Client: How does a binder cover a surface where greasy side chains lie among acidic and polar ones? That is the problem at this site on region 4 of Sigma-70 from Branchiibius hedensis.

The target sequence is MVAAVSTYTAMVTRDGSLWFVDIPEVGIATQVRTLRDVDAMTTEAIALTLDVPPDTVTVHVLIDPGDSVRRHLQAAEQSRKESAEANARAASEVRAAARELAASGATLRDIGRVLNVSHQRAQQLVKG

The starting minibinder is SPLTRSEEHAAAFRALLELFLRKFEAKIRLLERMIEEGESPPEEIERLFRVVERKFNLILKMLALMPNAEEIEREVRRKFRRIRRIYREKMGV

Modelled complex:
Amino acid sequence: MVAAVSTYTAMVTRDGSLWFVDIPEVGIATQVRTLRDVDAMTTEAIALTLDVPPDTVTVHVLIDPGDSVRRHLQAAEQSRKESAEANARAASEVRAAARELAASGATLRDIGRVLNVSHQRAQQLVKG
Amino acid sequence: SPLTRSEEHAAAFRALLELFLRKFEAKIRLLERMIEEGESPPEEIERLFRVVERKFNLILKMLALMPNAEEIEREVRRKFRRIRRIYREKMGV
């Protein structure tokens, strides 16, 4: 027999050496030492509070690492975007250099030597 | 002054533990009565014992996260050992 399943949200935040787990839909809160324990702890706590079988409980876990950690992650993402943009600009300048040399009559071999790329790569830069 | 967020978190956790302790004791009393009365099917007695066991295990996990829980842990373990002995005698295990 398949019992009806109810879904709850657990909001998880760092509190010192523990993770605080708030379950507002049930009006309870618990704690775990590591995130590997969150699913089991929240499921059992809800089931025991409501006096229902654990297999009728599903939990969506939302983890908030805190503002300082989030700011570091956002800064890392922004740095990756800036790096990608810088690489694109560098590639564009190398293509422009290759095409300028070709327009002046330089051979693909000479272009490759100037740009420190293979003959094949020089051809791609000029043609493509 | 008002509680810090960490103090509020600890208070909420303690409140949940207290609820579970009450439910644990109530379930033990129910199981004891069912065994004593002798009219319940063996599978229902076993099912209820497993519920008591799940509550016991969860309470121990919660107590492991608390300071100064030694006396509470001893009492919870004592209550569980008692009901487990009663259960085993009833079920022949």

Consultant: Two binder helices lie across the target's strands and an adjoining helix, meeting its nonpolar Met41 and Leu48 and its acidic Asp15, Glu44 and Asp51. Every structure here, and every gain, loss or tie, is computed rather than measured.

Client: The first step is L65T, in binder helix 2, where leucine rests against the target's Gln31 and Arg33. What happens?

Consultant: Predicted affinity is higher, and this becomes the running best. Thr65 touches target Gln31 and Val32 and hydrogen-bonds to Gln31. A hydroxyl may suit this polar spot, though contacts also shift elsewhere, so the bond need not be the cause.

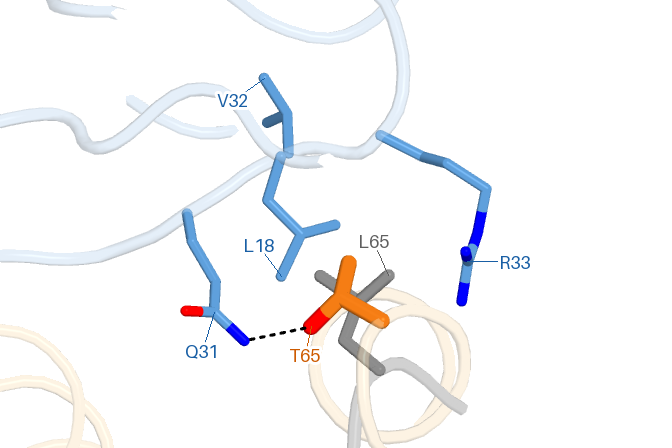
L65T beside target Gln31, Val32 and Arg33, with the old side chain gray, the new one orange and target residues blue. Dashes in these pictures mark polar contacts in a single prediction; only those that persist from model to model count as bonds in the text.

Client: What about M62V? That helix 2 methionine lies against target Met41.

Consultant: It is predicted to impair binding severely. Valine still touches Met41, but binder Leu58 loses target Ala45. A short, branched side chain probably cannot fill the space as flexible methionine does.

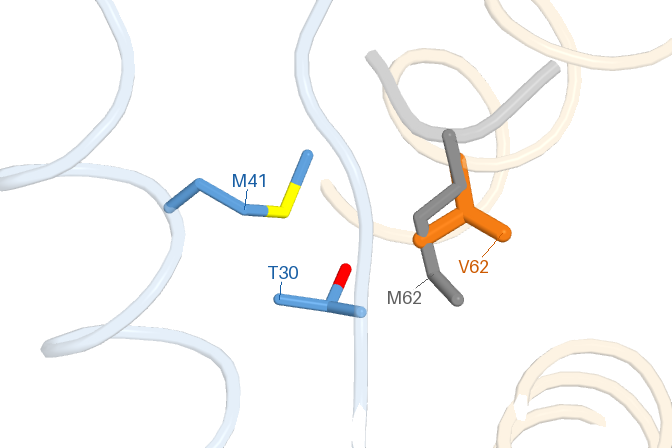
M62V with target Thr30 and Met41.

Client: And R47H, at a helix 2 arginine with no lasting target contact?

Consultant: The score is essentially level, so Arg47 stays. Histidine does not engage the target either.

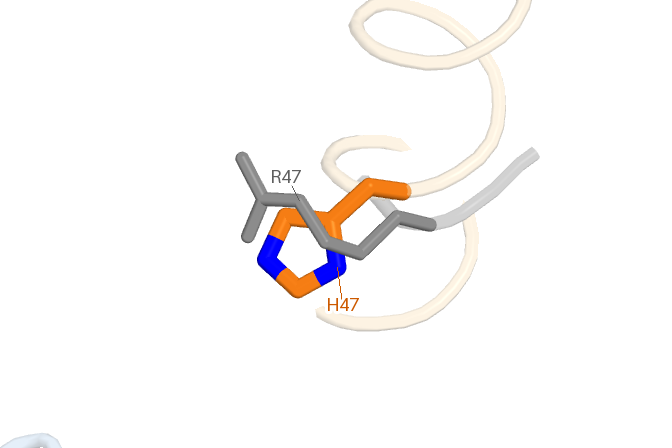
R47H, with no target residue near enough to draw.

Client: In helix 1, Phe13 sits on the target's strand residues Thr30 and Gln31. How does F13Y fare?

Consultant: It underperforms badly in silico. Tyrosine keeps both partners, while binder Leu58 loses target Ala45 and binder Thr65 loses target Val32. Accommodating the added hydroxyl may shift the binder's seating.

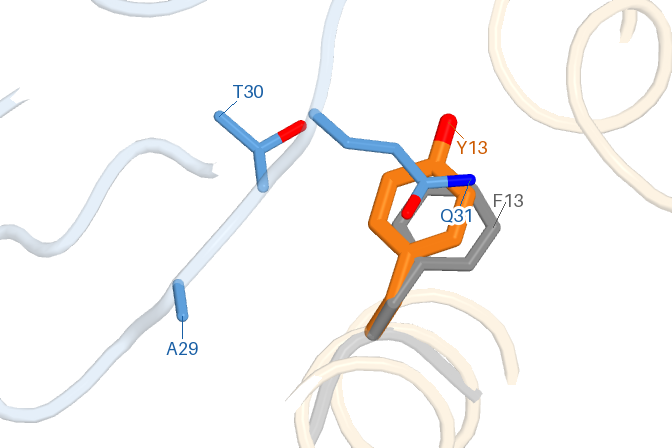
F13Y with target Ala29, Thr30 and Gln31.

Client: Next door, Ala12 only grazes target Ala29. What does A12I do?

Consultant: Predicted affinity is far lower. Isoleucine reaches the target's Phe20 and Ala29, so added contact is no guarantee of a gain. Its bulk may crowd the gap between helix and strands.

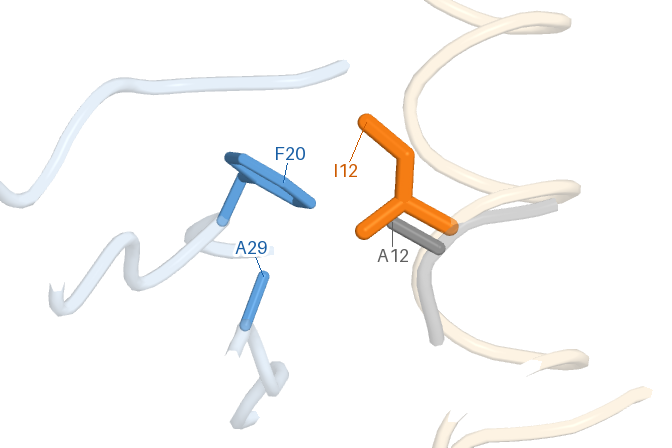
A12I with target Phe20 and Ala29.

Client: What of R5Q, early in helix 1, where arginine just brushes target Thr13?

Consultant: The prediction hardly moves. Glutamine has no persistent partner, suggesting that the original contact matters little.

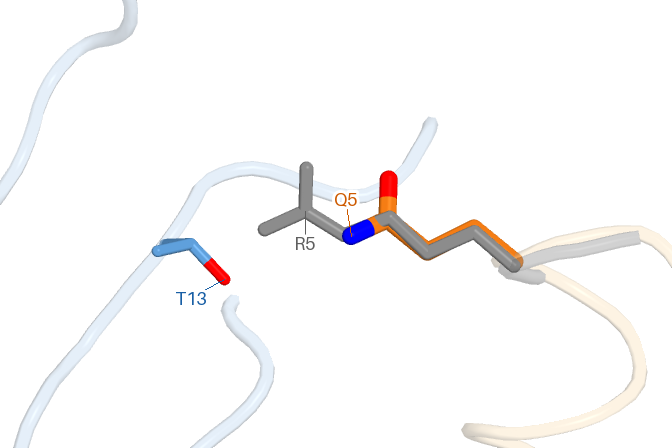
R5Q with target Thr13.

Client: Nearby Ser6 hydrogen-bonds to target Asp15. Does S6R change anything?

Consultant: It ties with the running best and is not kept. Arginine forms a salt bridge with Asp15, perhaps merely trading one polar interaction for another of similar worth.

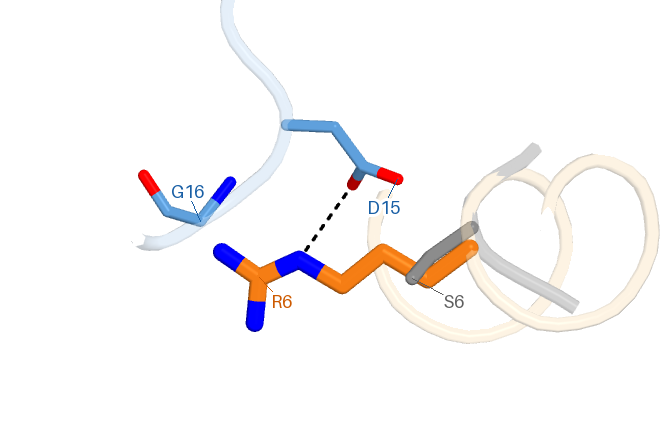
S6R with target Asp15 and Gly16.

Client: In helix 2, Lys55 leans on target Leu48. How about K55L?

Consultant: This mutation is predicted to stabilize the complex and joins L65T in the running best. Leucine keeps the Leu48 contact, and binder Lys27 gains a salt bridge to target Asp51. An uncharged side chain plausibly makes a better neighbor for the greasy Leu48.

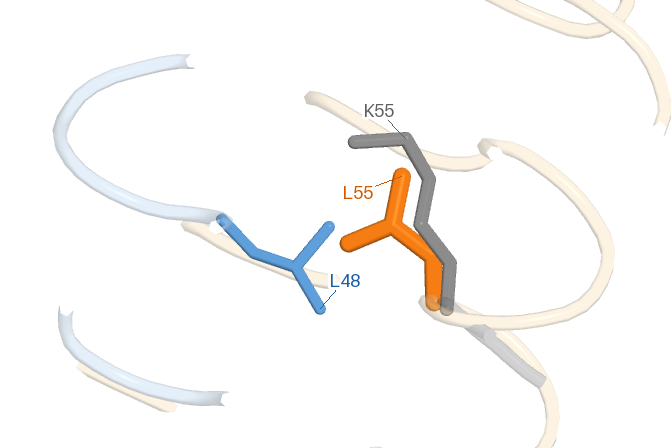
K55L with target Leu48.

Client: With Leu55 now against target Leu48, what does L55Y give?

Consultant: Predicted affinity is about the same, so leucine stays. Tyrosine touches Leu48 and hydrogen-bonds to its backbone, but binder Lys23 and Lys27 lose their salt bridges to target Asp51. These changes may cancel.

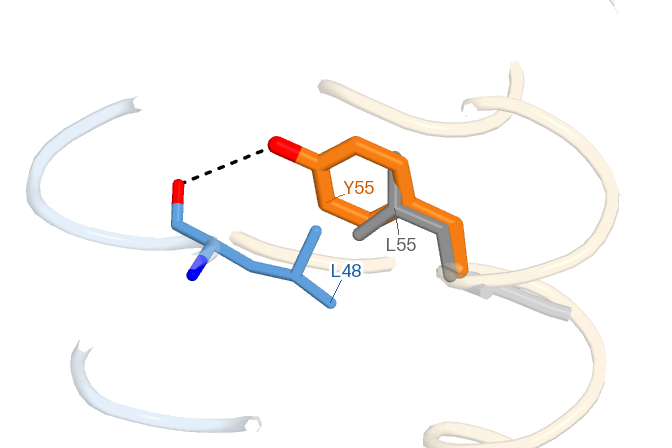
L55Y with target Leu48.

Client: His9 in helix 1 touches target Asp15 and Phe20, hydrogen-bonding to the aspartate. What about H9Y?

Consultant: It is neutral in silico. Tyrosine keeps both contacts without the hydrogen bond, which suggests that a ring here can do without it.

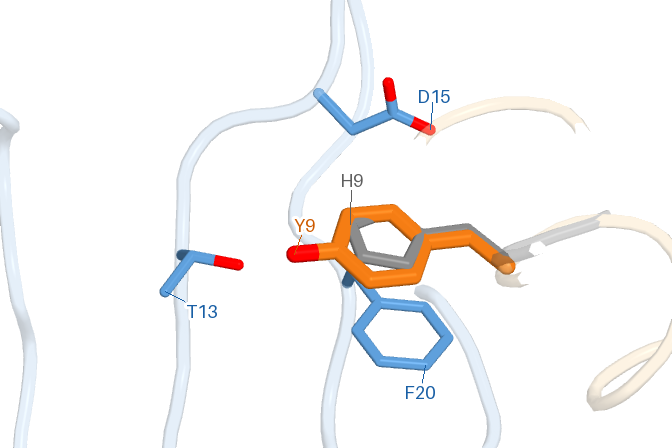
H9Y with target Thr13, Asp15 and Phe20.

Client: And F13M, replacing the ring that lies on target Thr30 and Gln31?

Consultant: That is inferior by the score. Methionine reaches the same residues, while binder Thr65 rearranges its contacts and loses target Val32. Taken with tyrosine, this suggests a preference for a flat, wholly nonpolar ring.

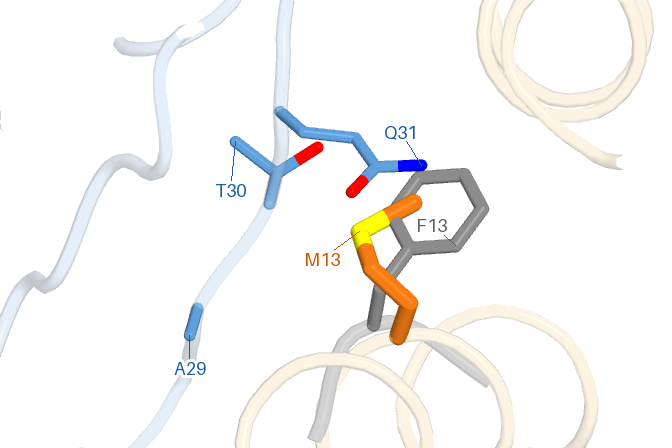
F13M with target Ala29, Thr30 and Gln31.

Client: The binder's own Phe20, in helix 1, covers target Ala45 and Leu48. What follows from F20I?

Consultant: Predicted binding holds roughly steady, and phenylalanine stays. Isoleucine only skims target Leu48 and Thr49, and binder Leu58 loses target Met41 and Ala45. Contacts gained by binder Leu16 and Lys23 may compensate.

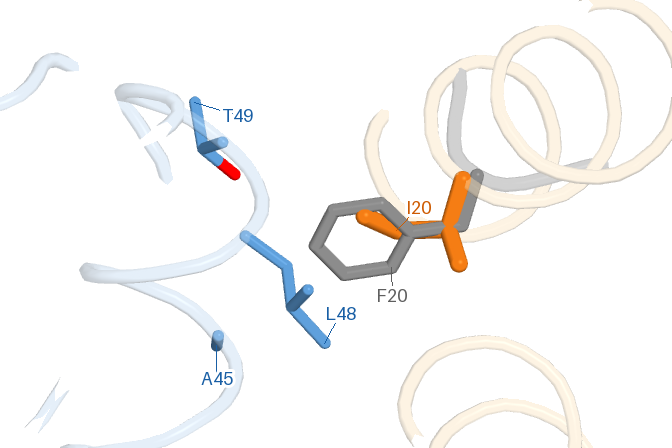
Binder F20I with target Ala45, Leu48 and Thr49.

Client: Beside it, Leu19 makes glancing contact with target Thr49. How does L19Q compare?

Consultant: The two score alike. Glutamine is equally peripheral to Thr49, which probably explains why polarity is tolerated.

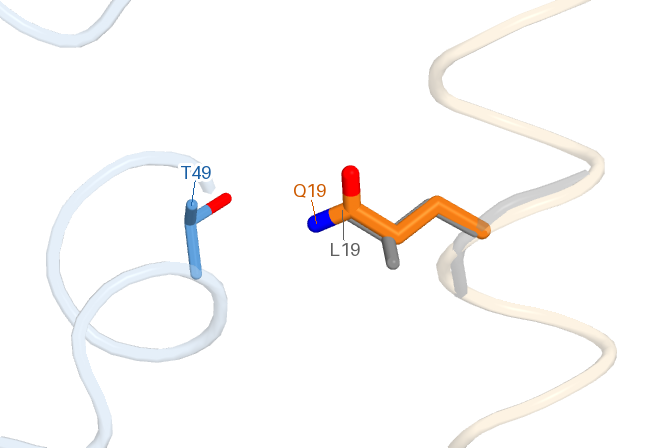
L19Q with target Thr49.

Client: What if L55V shortens the leucine facing target Leu48?

Consultant: There is no clear change in predicted affinity. Valine still reaches Leu48, so a smaller nonpolar group seems sufficient.

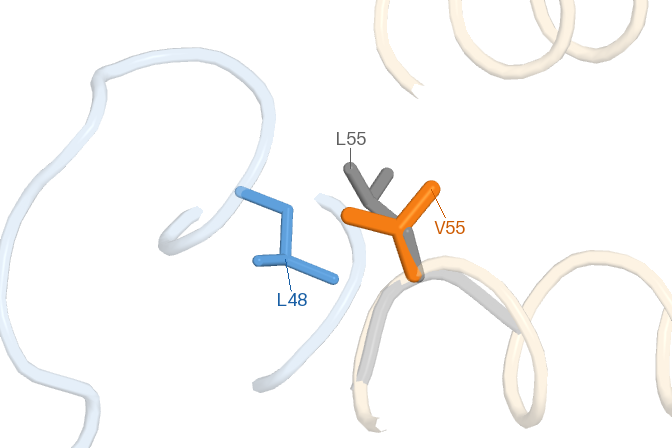
L55V with target Leu48.

Client: And if L55F enlarges that same leucine against target Leu48?

Consultant: It scores on a par, and Leu55 remains. Phenylalanine keeps the contact, though both lysine bridges to target Asp51 disappear. The gain over Lys55 therefore seems to owe more to removing the charge than to size or those bridges.

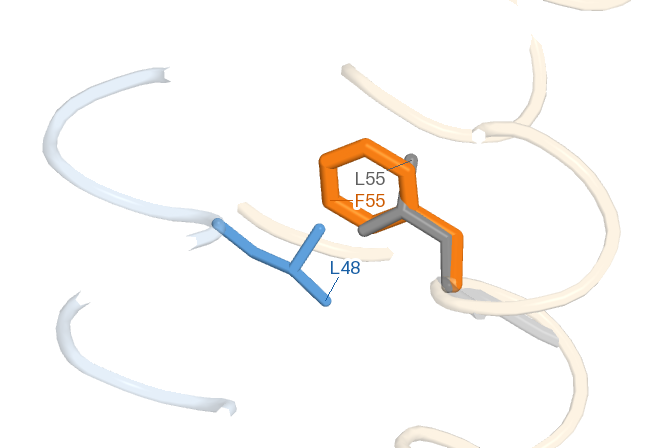
L55F with target Leu48.

Client: Leu58 in helix 2 spans the target helix at Met41, Glu44, Ala45 and Leu48. What does L58V do?

Consultant: The computed result is much the same. Valine retains only Glu44 and Leu48, and the contacts do not explain why that costs so little.

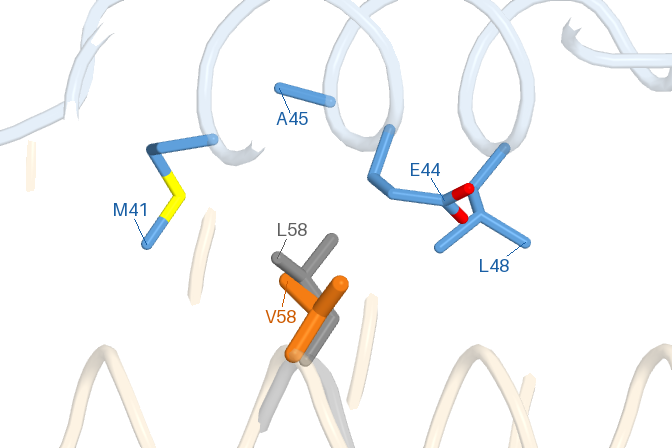
L58V with target Met41, Glu44, Ala45 and Leu48.

Client: How about L58H, replacing the leucine on that same target patch?

Consultant: It matches the running best in silico, and leucine stays. Histidine keeps all of leucine's partners, while binder Lys61 replaces Met62 against target Met41. The position appears tolerant, and Met62's value may lie beyond that one contact.

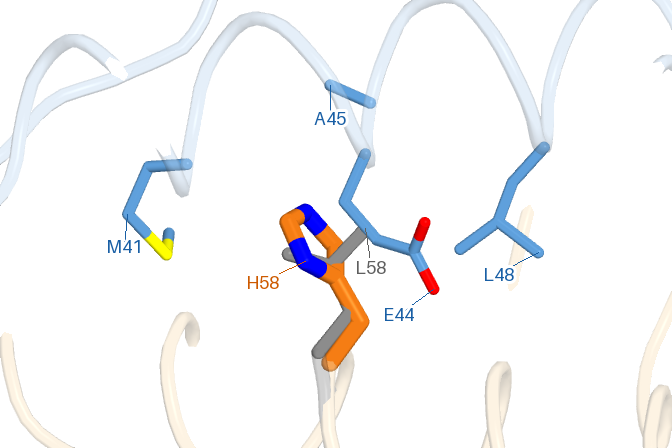
L58H with target Met41, Glu44, Ala45 and Leu48.

Client: Thr65 touches target Val32 and hydrogen-bonds to target Gln31. What happens when T65L restores the original residue?

Consultant: Predicted affinity is little changed, so threonine stays. Leucine contacts target Gln31, Val32 and Arg33 without the hydrogen bond, and binder Ala64 loses its backbone bond to Arg33. Threonine's earlier advantage does not recur with Leu55 present, so it is uncertain or depends on context.

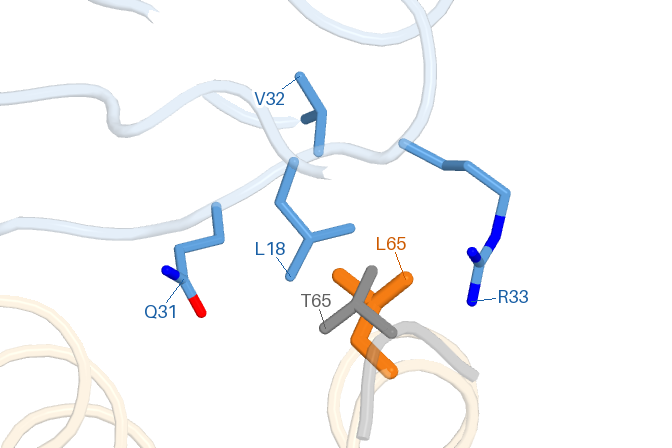
T65L with target Gln31, Val32 and Arg33.

Client: What about S6N, at the helix 1 serine bonded to target Asp15?

Consultant: It makes no appreciable difference to the score. Asparagine scarcely reaches Asp15, implying that the hydrogen bond is dispensable.

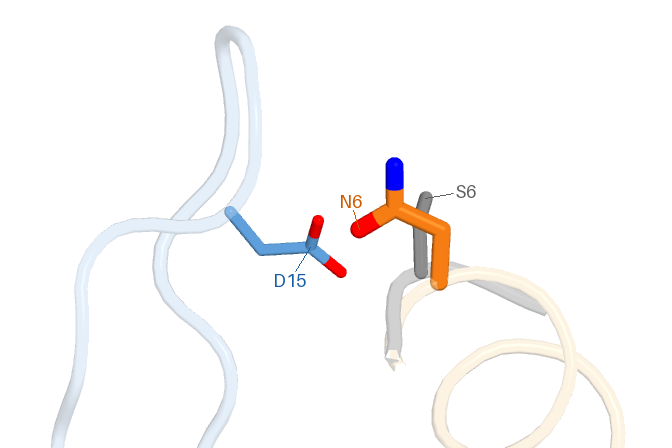
S6N with target Asp15.

Client: Which design is best overall?

Consultant: K55L+L65T, which is far superior to the start by the score and has a confidently predicted interface.

Its sequence is SPLTRSEEHAAAFRALLELFLRKFEAKIRLLERMIEEGESPPEEIERLFRVVERLFNLILKMLATMPNAEEIEREVRRKFRRIRRIYREKMGV

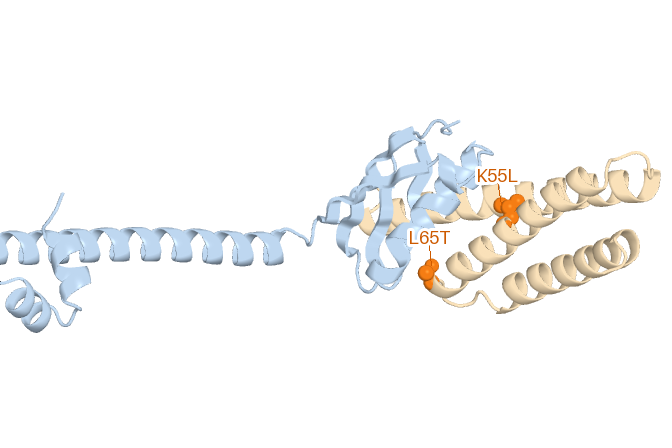
The whole final complex, with the target pale blue, the binder pale orange and the side chains changed by K55L+L65T as orange spheres.

Client: So what does this target want from a binder?

Consultant: Against the target's strands, the predictions favor a small Ala12 and the plain aromatic ring of Phe13 on target Thr30 and Gln31. Against its helix, they favor flexible Met62 near target Met41 and an uncharged, largely hydrophobic residue at binder position 55 on target Leu48. Binder Phe20 and Leu58 cover that helix too, but accept the substitutions tried. Thr65 suits target Gln31, though leucine does about as well once Leu55 is present. Polar contacts to target Asp15 and Asp51 look negotiable.

The predictions argue against isoleucine at binder position 12, tyrosine or methionine at 13, lysine at 55 and valine at 62. They favor side chains that fit these spots over simply adding contacts or hydrogen bonds.